The binder covers a largely helical patch on its target, the JAB1/MPN/MOV34 metalloenzyme domain-containing protein from Paenibacillus. Proline, tryptophan, valine, cysteine and leucine give this surface a nonpolar character, while glutamines offer hydrogen bonds. All structures and binding effects described here come from computation, not experiment.

Target sequence: MTELHVHDEEIWLDAACAHGLAEQLFLHRPYEACGVLRGNAAAGGMRIETLIPIRNVAPDPLHRFVLDPQAWVQQCLNPLGLLGIFHTHPHTVPAPSEEDLRQLPLFGDLLRIYLISSPDQSGSSILTQAYFIERSAAGDFHLRPARLRMA

Starting minibinder, 92 residues: RLKLRVYYAESMDEEDVRERAEEKAAIMLKALGFSDEDIEELEIEYDEDADYEEERESLQEELGAEYGDDEPVVAVLEDDDEVDLKLILGPR

At the outset, the binder's first helix lies against target Trp72, Val73, Cys76 and Leu77 and forms a salt bridge with target Asp109. Its fourth strand meets target Pro69, Gln70, Val73 and Gln74. Each design is made from the running best and compared with it.

## Design 1: Glu54Asp

Glu54Asp leaves predicted affinity about the same and is not kept. This position in the binder's third helix has no persistent target contact with either side chain, and the mutation shortens the residue while preserving its charge. Elsewhere, binder Leu63 gains contact with target Gln74, to no evident benefit.

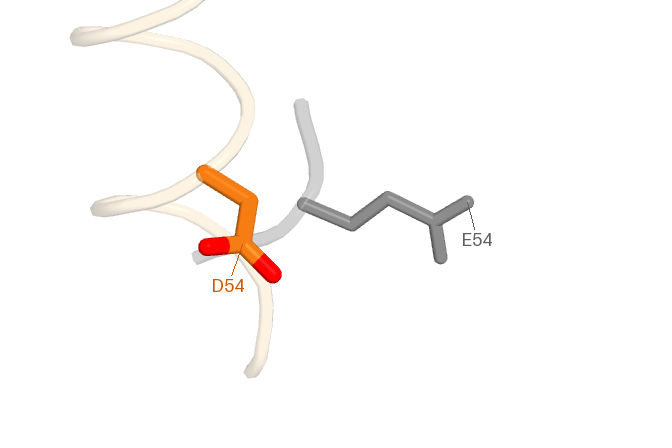
Glu54Asp, with the old side chain in gray and the new in orange; target residues, blue in close-ups, are too distant to appear. These views use one predicted model apiece and draw its polar contacts as dashes; the text goes by what most predictions agree on, which may be fewer bonds.

## Design 2: Met28Tyr/Leu63Thr

Met28Tyr/Leu63Thr is predicted to bind far worse. In the running best, binder Met28 rests on target Val73, and binder Leu63 grazes target Gln70 and Gln74. The mutant cannot be placed reliably on the target. A rigid tyrosine may fit poorly where flexible methionine sits, but its effect cannot be separated from the threonine's.

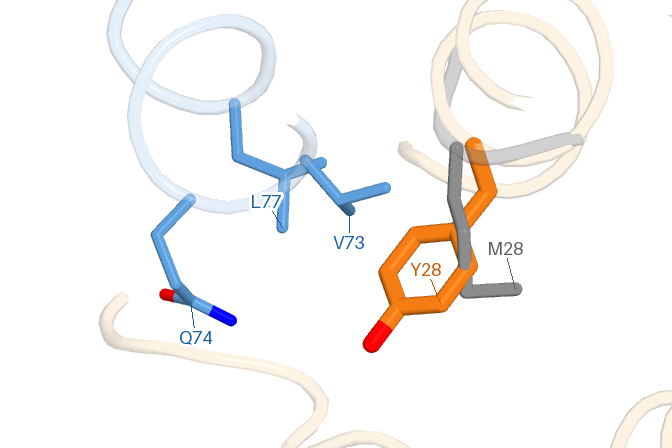
Met28Tyr with target Val73, Gln74 and Leu77.

## Design 3: Met28Gln/Ala31Leu/Leu63Val

Predicted affinity decreases sharply with Met28Gln/Ala31Leu/Leu63Val. Binder Ala31 normally nestles against target Trp72 and Cys76, its backbone hydrogen-bonded to the tryptophan. No dependable complex emerges for the mutant, but leucine could crowd that spot, and glutamine would bring a polar amide toward nonpolar target Val73.

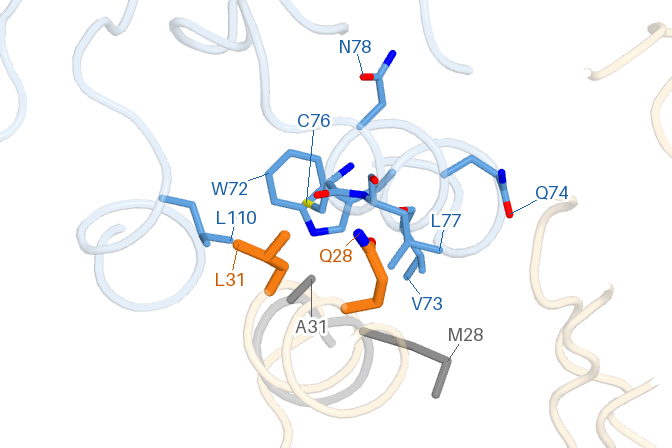
Ala31Leu and Met28Gln laid onto the earlier pose, with target residues including Trp72, Val73, Cys76 and Leu77.

## Design 4: Glu54Ala

Glu54Ala is predicted to improve binding and becomes the running best. Neither side chain holds a contact with the target, yet the binder shifts. Its Met28 now reaches target Leu77, while its Tyr67 leans on target Gln74 and its Pro72 backbone hydrogen-bonds to the same glutamine. In exchange, binder Lys24 and Lys86 lose hydrogen bonds to target Leu77 and Gln70, respectively, and binder Leu87 leaves target Val73.

The effect appears indirect. Alanine favors helices and removes a charge that aspartate retains, which may alter how the third helix settles.

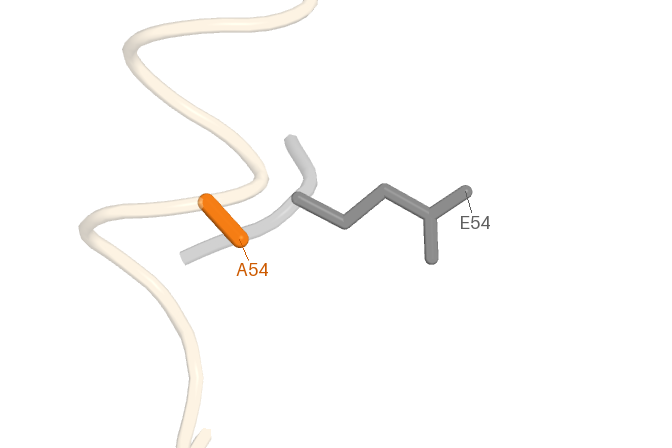
Glu54Ala, with the old binder laid onto the new pose and no target residue near enough to draw.

## Design 5: Lys24Ile/Pro72Glu/Val74Ser

Lys24Ile/Pro72Glu/Val74Ser scores far below the running best. Binder position 24 still touches target Leu77, but glutamate at 72 loses proline's contacts with target Gln74 and Leu77. Binder Val74, in the third strand, makes backbone hydrogen bonds to target Gln70 and Gln74 and packs against target Val73, Gln74 and Leu77; serine only brushes Gln74. Proline and valine may hold the backbone in a shape suited to these bonds, though neither mutation is tested alone.

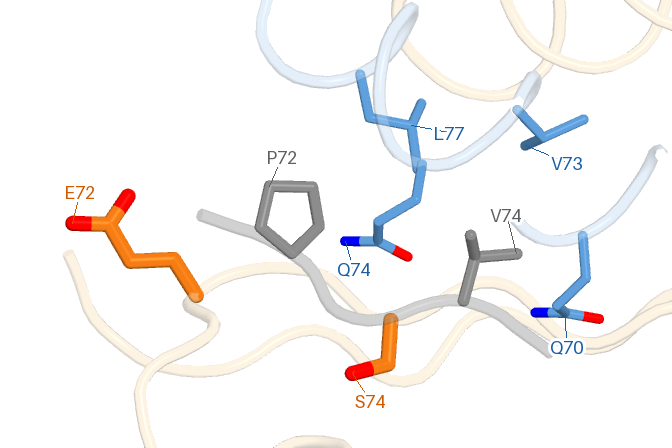
Val74Ser and Pro72Glu with target Gln70, Val73, Gln74 and Leu77.

## Design 6: Lys24Arg/Ala31Phe/Tyr67Glu

Lys24Arg/Ala31Phe/Tyr67Glu is predicted to impair binding severely, and the mutant's placement is uncertain. All three original residues touch the target. Phenylalanine may be too large for alanine's niche by target Trp72, and glutamate lacks the ring that tyrosine offers target Gln74.

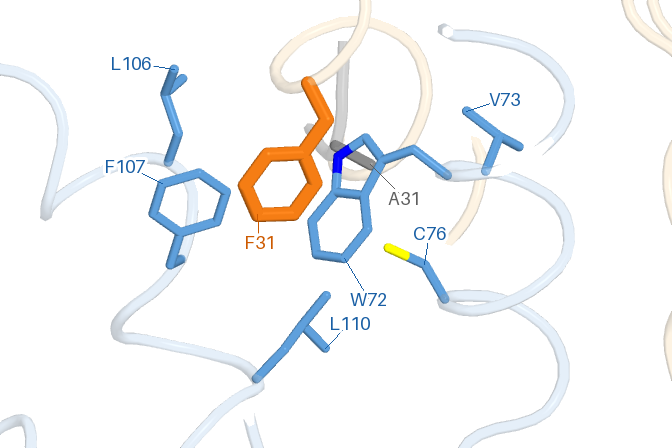
Ala31Phe with target residues including Trp72, Cys76 and Leu106.

## Design 7: Lys30Arg/Ala31Pro/Leu32Phe

With Lys30Arg/Ala31Pro/Leu32Phe, predicted affinity decreases steeply. In the running best, binder Lys30 pairs with target Asp109, and binder Leu32 covers target Pro69 and Val73. Proline between them could distort the first helix and its backbone hydrogen bond to target Trp72. Without a trustworthy model of the complex, either neighboring mutation could also be responsible.

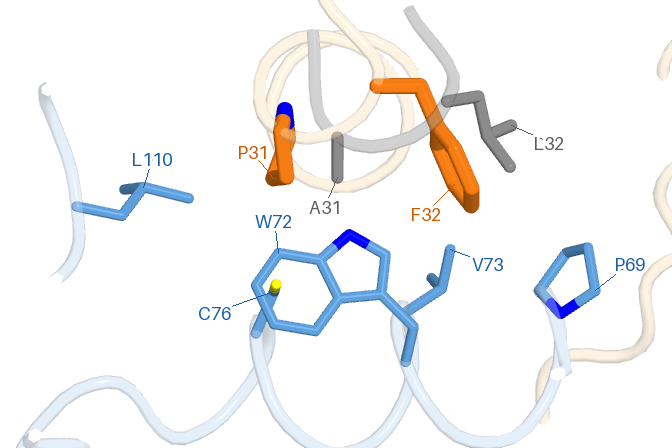
Ala31Pro and Leu32Phe with target residues including Pro69, Trp72 and Val73.

## Design 8: Phe34Tyr/Gly68Asp

Phe34Tyr/Gly68Asp scores above the running best, and both mutations carry forward. These binder loop positions have no lasting target contact before or after, so contacts do not explain the gain. Replacing flexible glycine might steady its loop, but the tyrosine could matter as much.

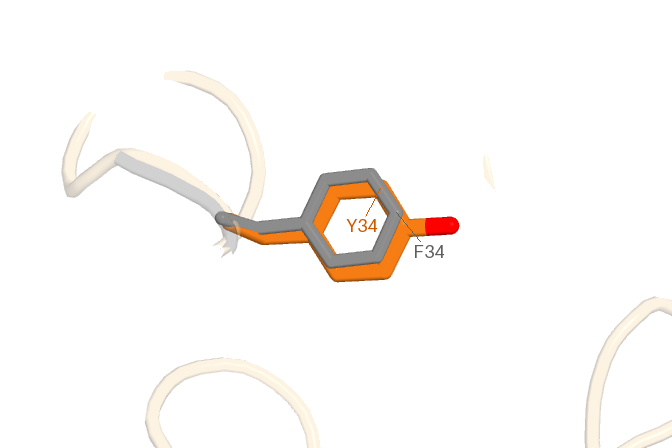
Phe34Tyr, with no target residue close enough to show.

## Design 9: Glu71Ser/Val74Leu/Leu87Lys

Glu71Ser/Val74Leu/Leu87Lys is predicted to diminish binding greatly. Binder Glu71 and Leu87 only skim the target, whereas binder Val74 is closely engaged. After mutation, the binder shifts and none of these positions keeps a stable contact. Its Tyr67 and Pro72 also lose interactions with target Gln74, and its Leu32 leaves target Pro69. Valine's beta-branched shape suits strands, so hydrophobicity alone may be insufficient at 74, although the accompanying mutations cloud that inference.

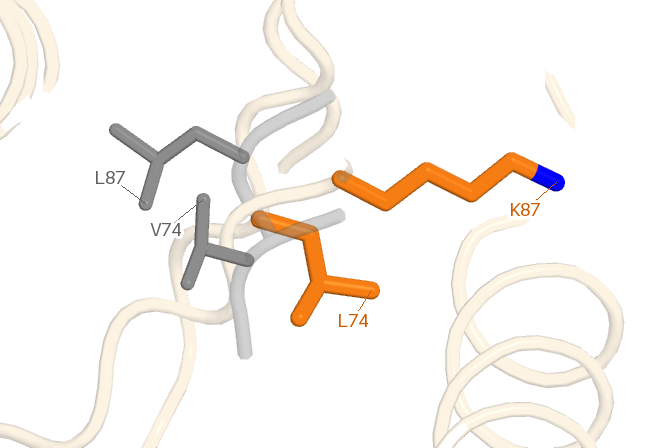
Val74Leu and Leu87Lys, with the old binder laid onto the new pose and no target residue within drawing range.

## Design 10: Glu19Gln/Val73Ile

Glu19Gln/Val73Ile scores about level with the running best, which stays in place. Binder position 19, in the first helix, makes no sustained contact, and binder position 73 only grazes target Gln74 as valine or isoleucine. Conservative changes seem tolerated at these peripheral sites.

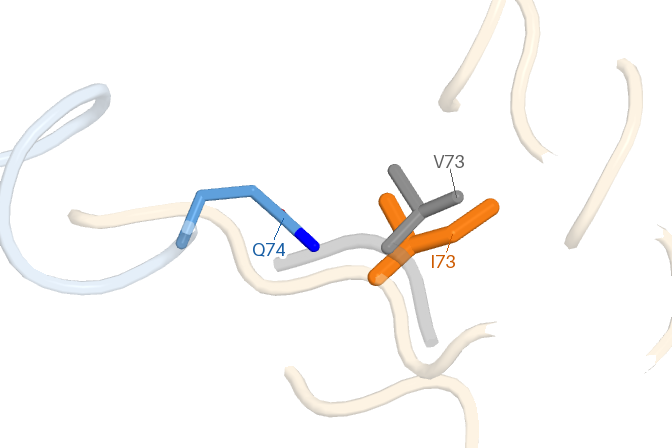
Binder Val73Ile beside target Gln74.

## Design 11: Lys24Glu/Leu32His

Lys24Glu/Leu32His is predicted to bind much worse, with no reliable bound arrangement. Glutamate reverses the charge of a residue lying against target Leu77, while histidine puts a polar ring where leucine meets target Pro69 and Val73. Either could disturb the first helix's nonpolar packing.

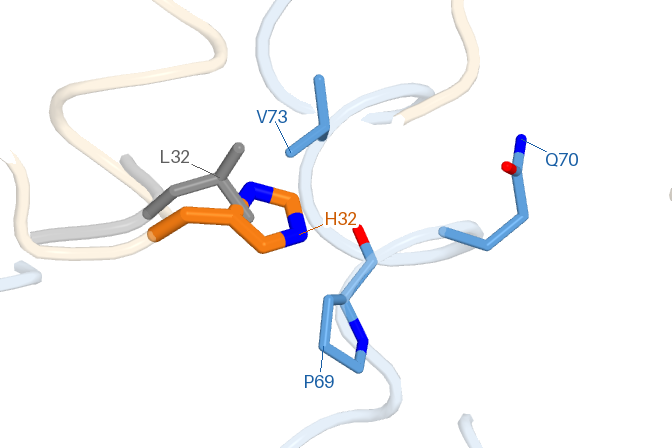
Leu32His laid onto the earlier pose, with target Pro69, Gln70 and Val73.

## Design 12: Ala31Trp/Tyr67His

Predicted affinity decreases greatly for Ala31Trp/Tyr67His. The modelled complex is too uncertain to reveal new contacts. Histidine may fit target Gln74 less well than tyrosine, and tryptophan probably overfills the space by target Trp72 and Cys76. Every replacement of binder Ala31 so far accompanies a large loss, suggesting a need for a small, helix-friendly residue, though each comes with other mutations.

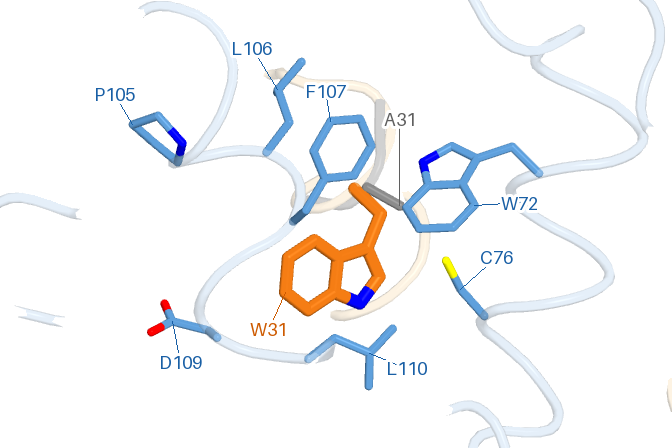
Ala31Trp with target residues including Trp72, Cys76, Leu106 and Phe107.

## Design 13: Lys30Arg/Tyr67Trp

Lys30Arg/Tyr67Trp scores below the running best. Arginine keeps the positive charge but loses lysine's salt bridge to target Asp109 and only brushes target Leu106. Tryptophan preserves packing against target Gln74, while binder Leu32 slips off target Pro69. The lost contacts may explain the decline: equal charge does not guarantee equal geometry.

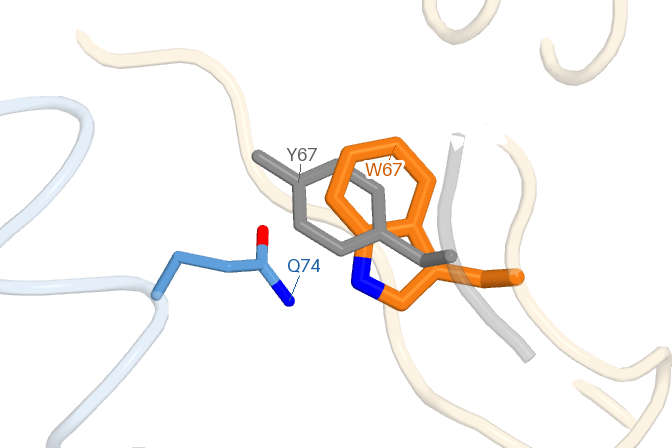
Tyr67Trp beside target Gln74.

## Design 14: Ile27Ser

Ile27Ser is predicted to impair binding. Isoleucine in the binder's first helix lies against target Cys76 and Leu77, whereas small, polar serine scarcely reaches the cysteine. Binder Lys24 regains its hydrogen bond to the backbone of target Leu77, apparently without compensating. This lone mutation supports a role for nonpolar bulk at position 27.

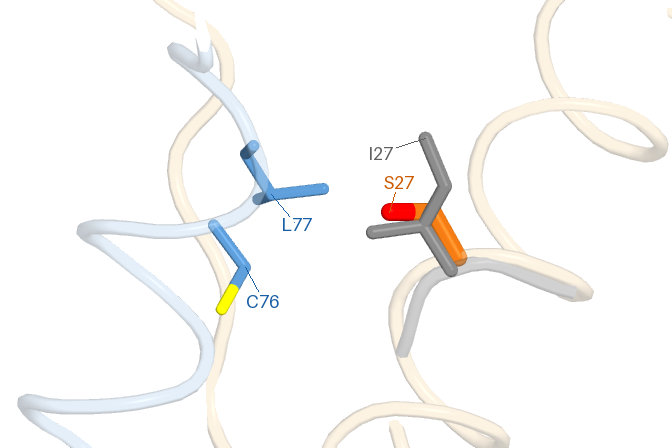
Ile27Ser with target Cys76 and Leu77.

## Design 15: Ser58Ala/Ala75Ser/Leu77Glu

Ser58Ala/Ala75Ser/Leu77Glu is predicted to boost binding and becomes the running best. Binder positions 58, in the third helix, and 77, in the third strand, make no consistent target contact in either form, and position 75 still just skims target Gln70. Binder Val76 even loses a backbone hydrogen bond to that glutamine, so contacts do not account for the gain. Alanine's preference for helices is one possible contributor.

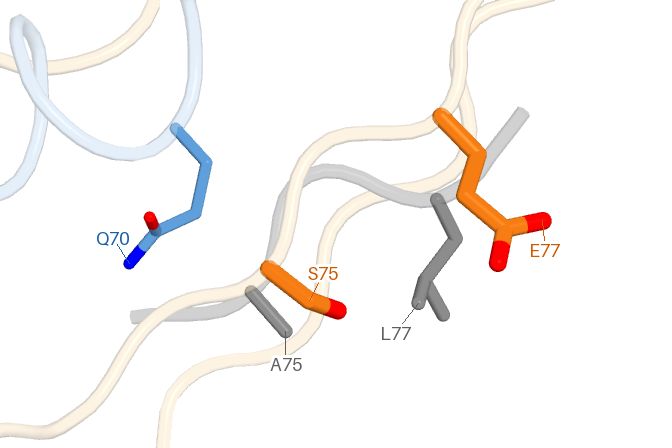
Binder Ala75Ser and Leu77Glu with target Gln70.

## What the predictions favor

Design 15 is the overall best and is predicted to bind far better than the start. It carries Phe34Tyr/Glu54Ala/Ser58Ala/Gly68Asp/Ala75Ser/Leu77Glu.

Final sequence: RLKLRVYYAESMDEEDVRERAEEKAAIMLKALGYSDEDIEELEIEYDEDADYEAEREALQEELGAEYDDDEPVVSVEEDDDEVDLKLILGPR

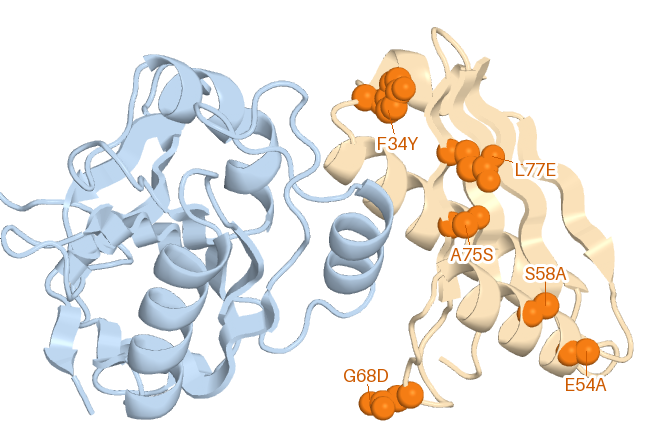
The final complex, with the target in pale blue, the binder in pale orange and side chains that differ from the start as orange spheres.

In this confidently modelled interface, the binder's first helix covers the target's nonpolar patch. The predictions favor hydrophobic side chains at binder Ile27, Met28 and Leu32, a small Ala31 against target Trp72 and Cys76, and a side chain like that of binder Lys24 to lie along target Leu77.

Alongside the helix, binder Pro72 and Val74 offer backbone hydrogen bonds to the target's glutamines, and binder Tyr67 hydrogen-bonds to target Gln70 while resting on target Gln74. Binder Leu63 and Val76 add nonpolar packing.

The predictions argue against bulk or proline at binder position 31, polar replacements at 27, 28 or 32, and exchanging Val74, although only position 27 is tested alone among these. They favor preserving this contact surface and exploring the positions around it, where every retained mutation lies.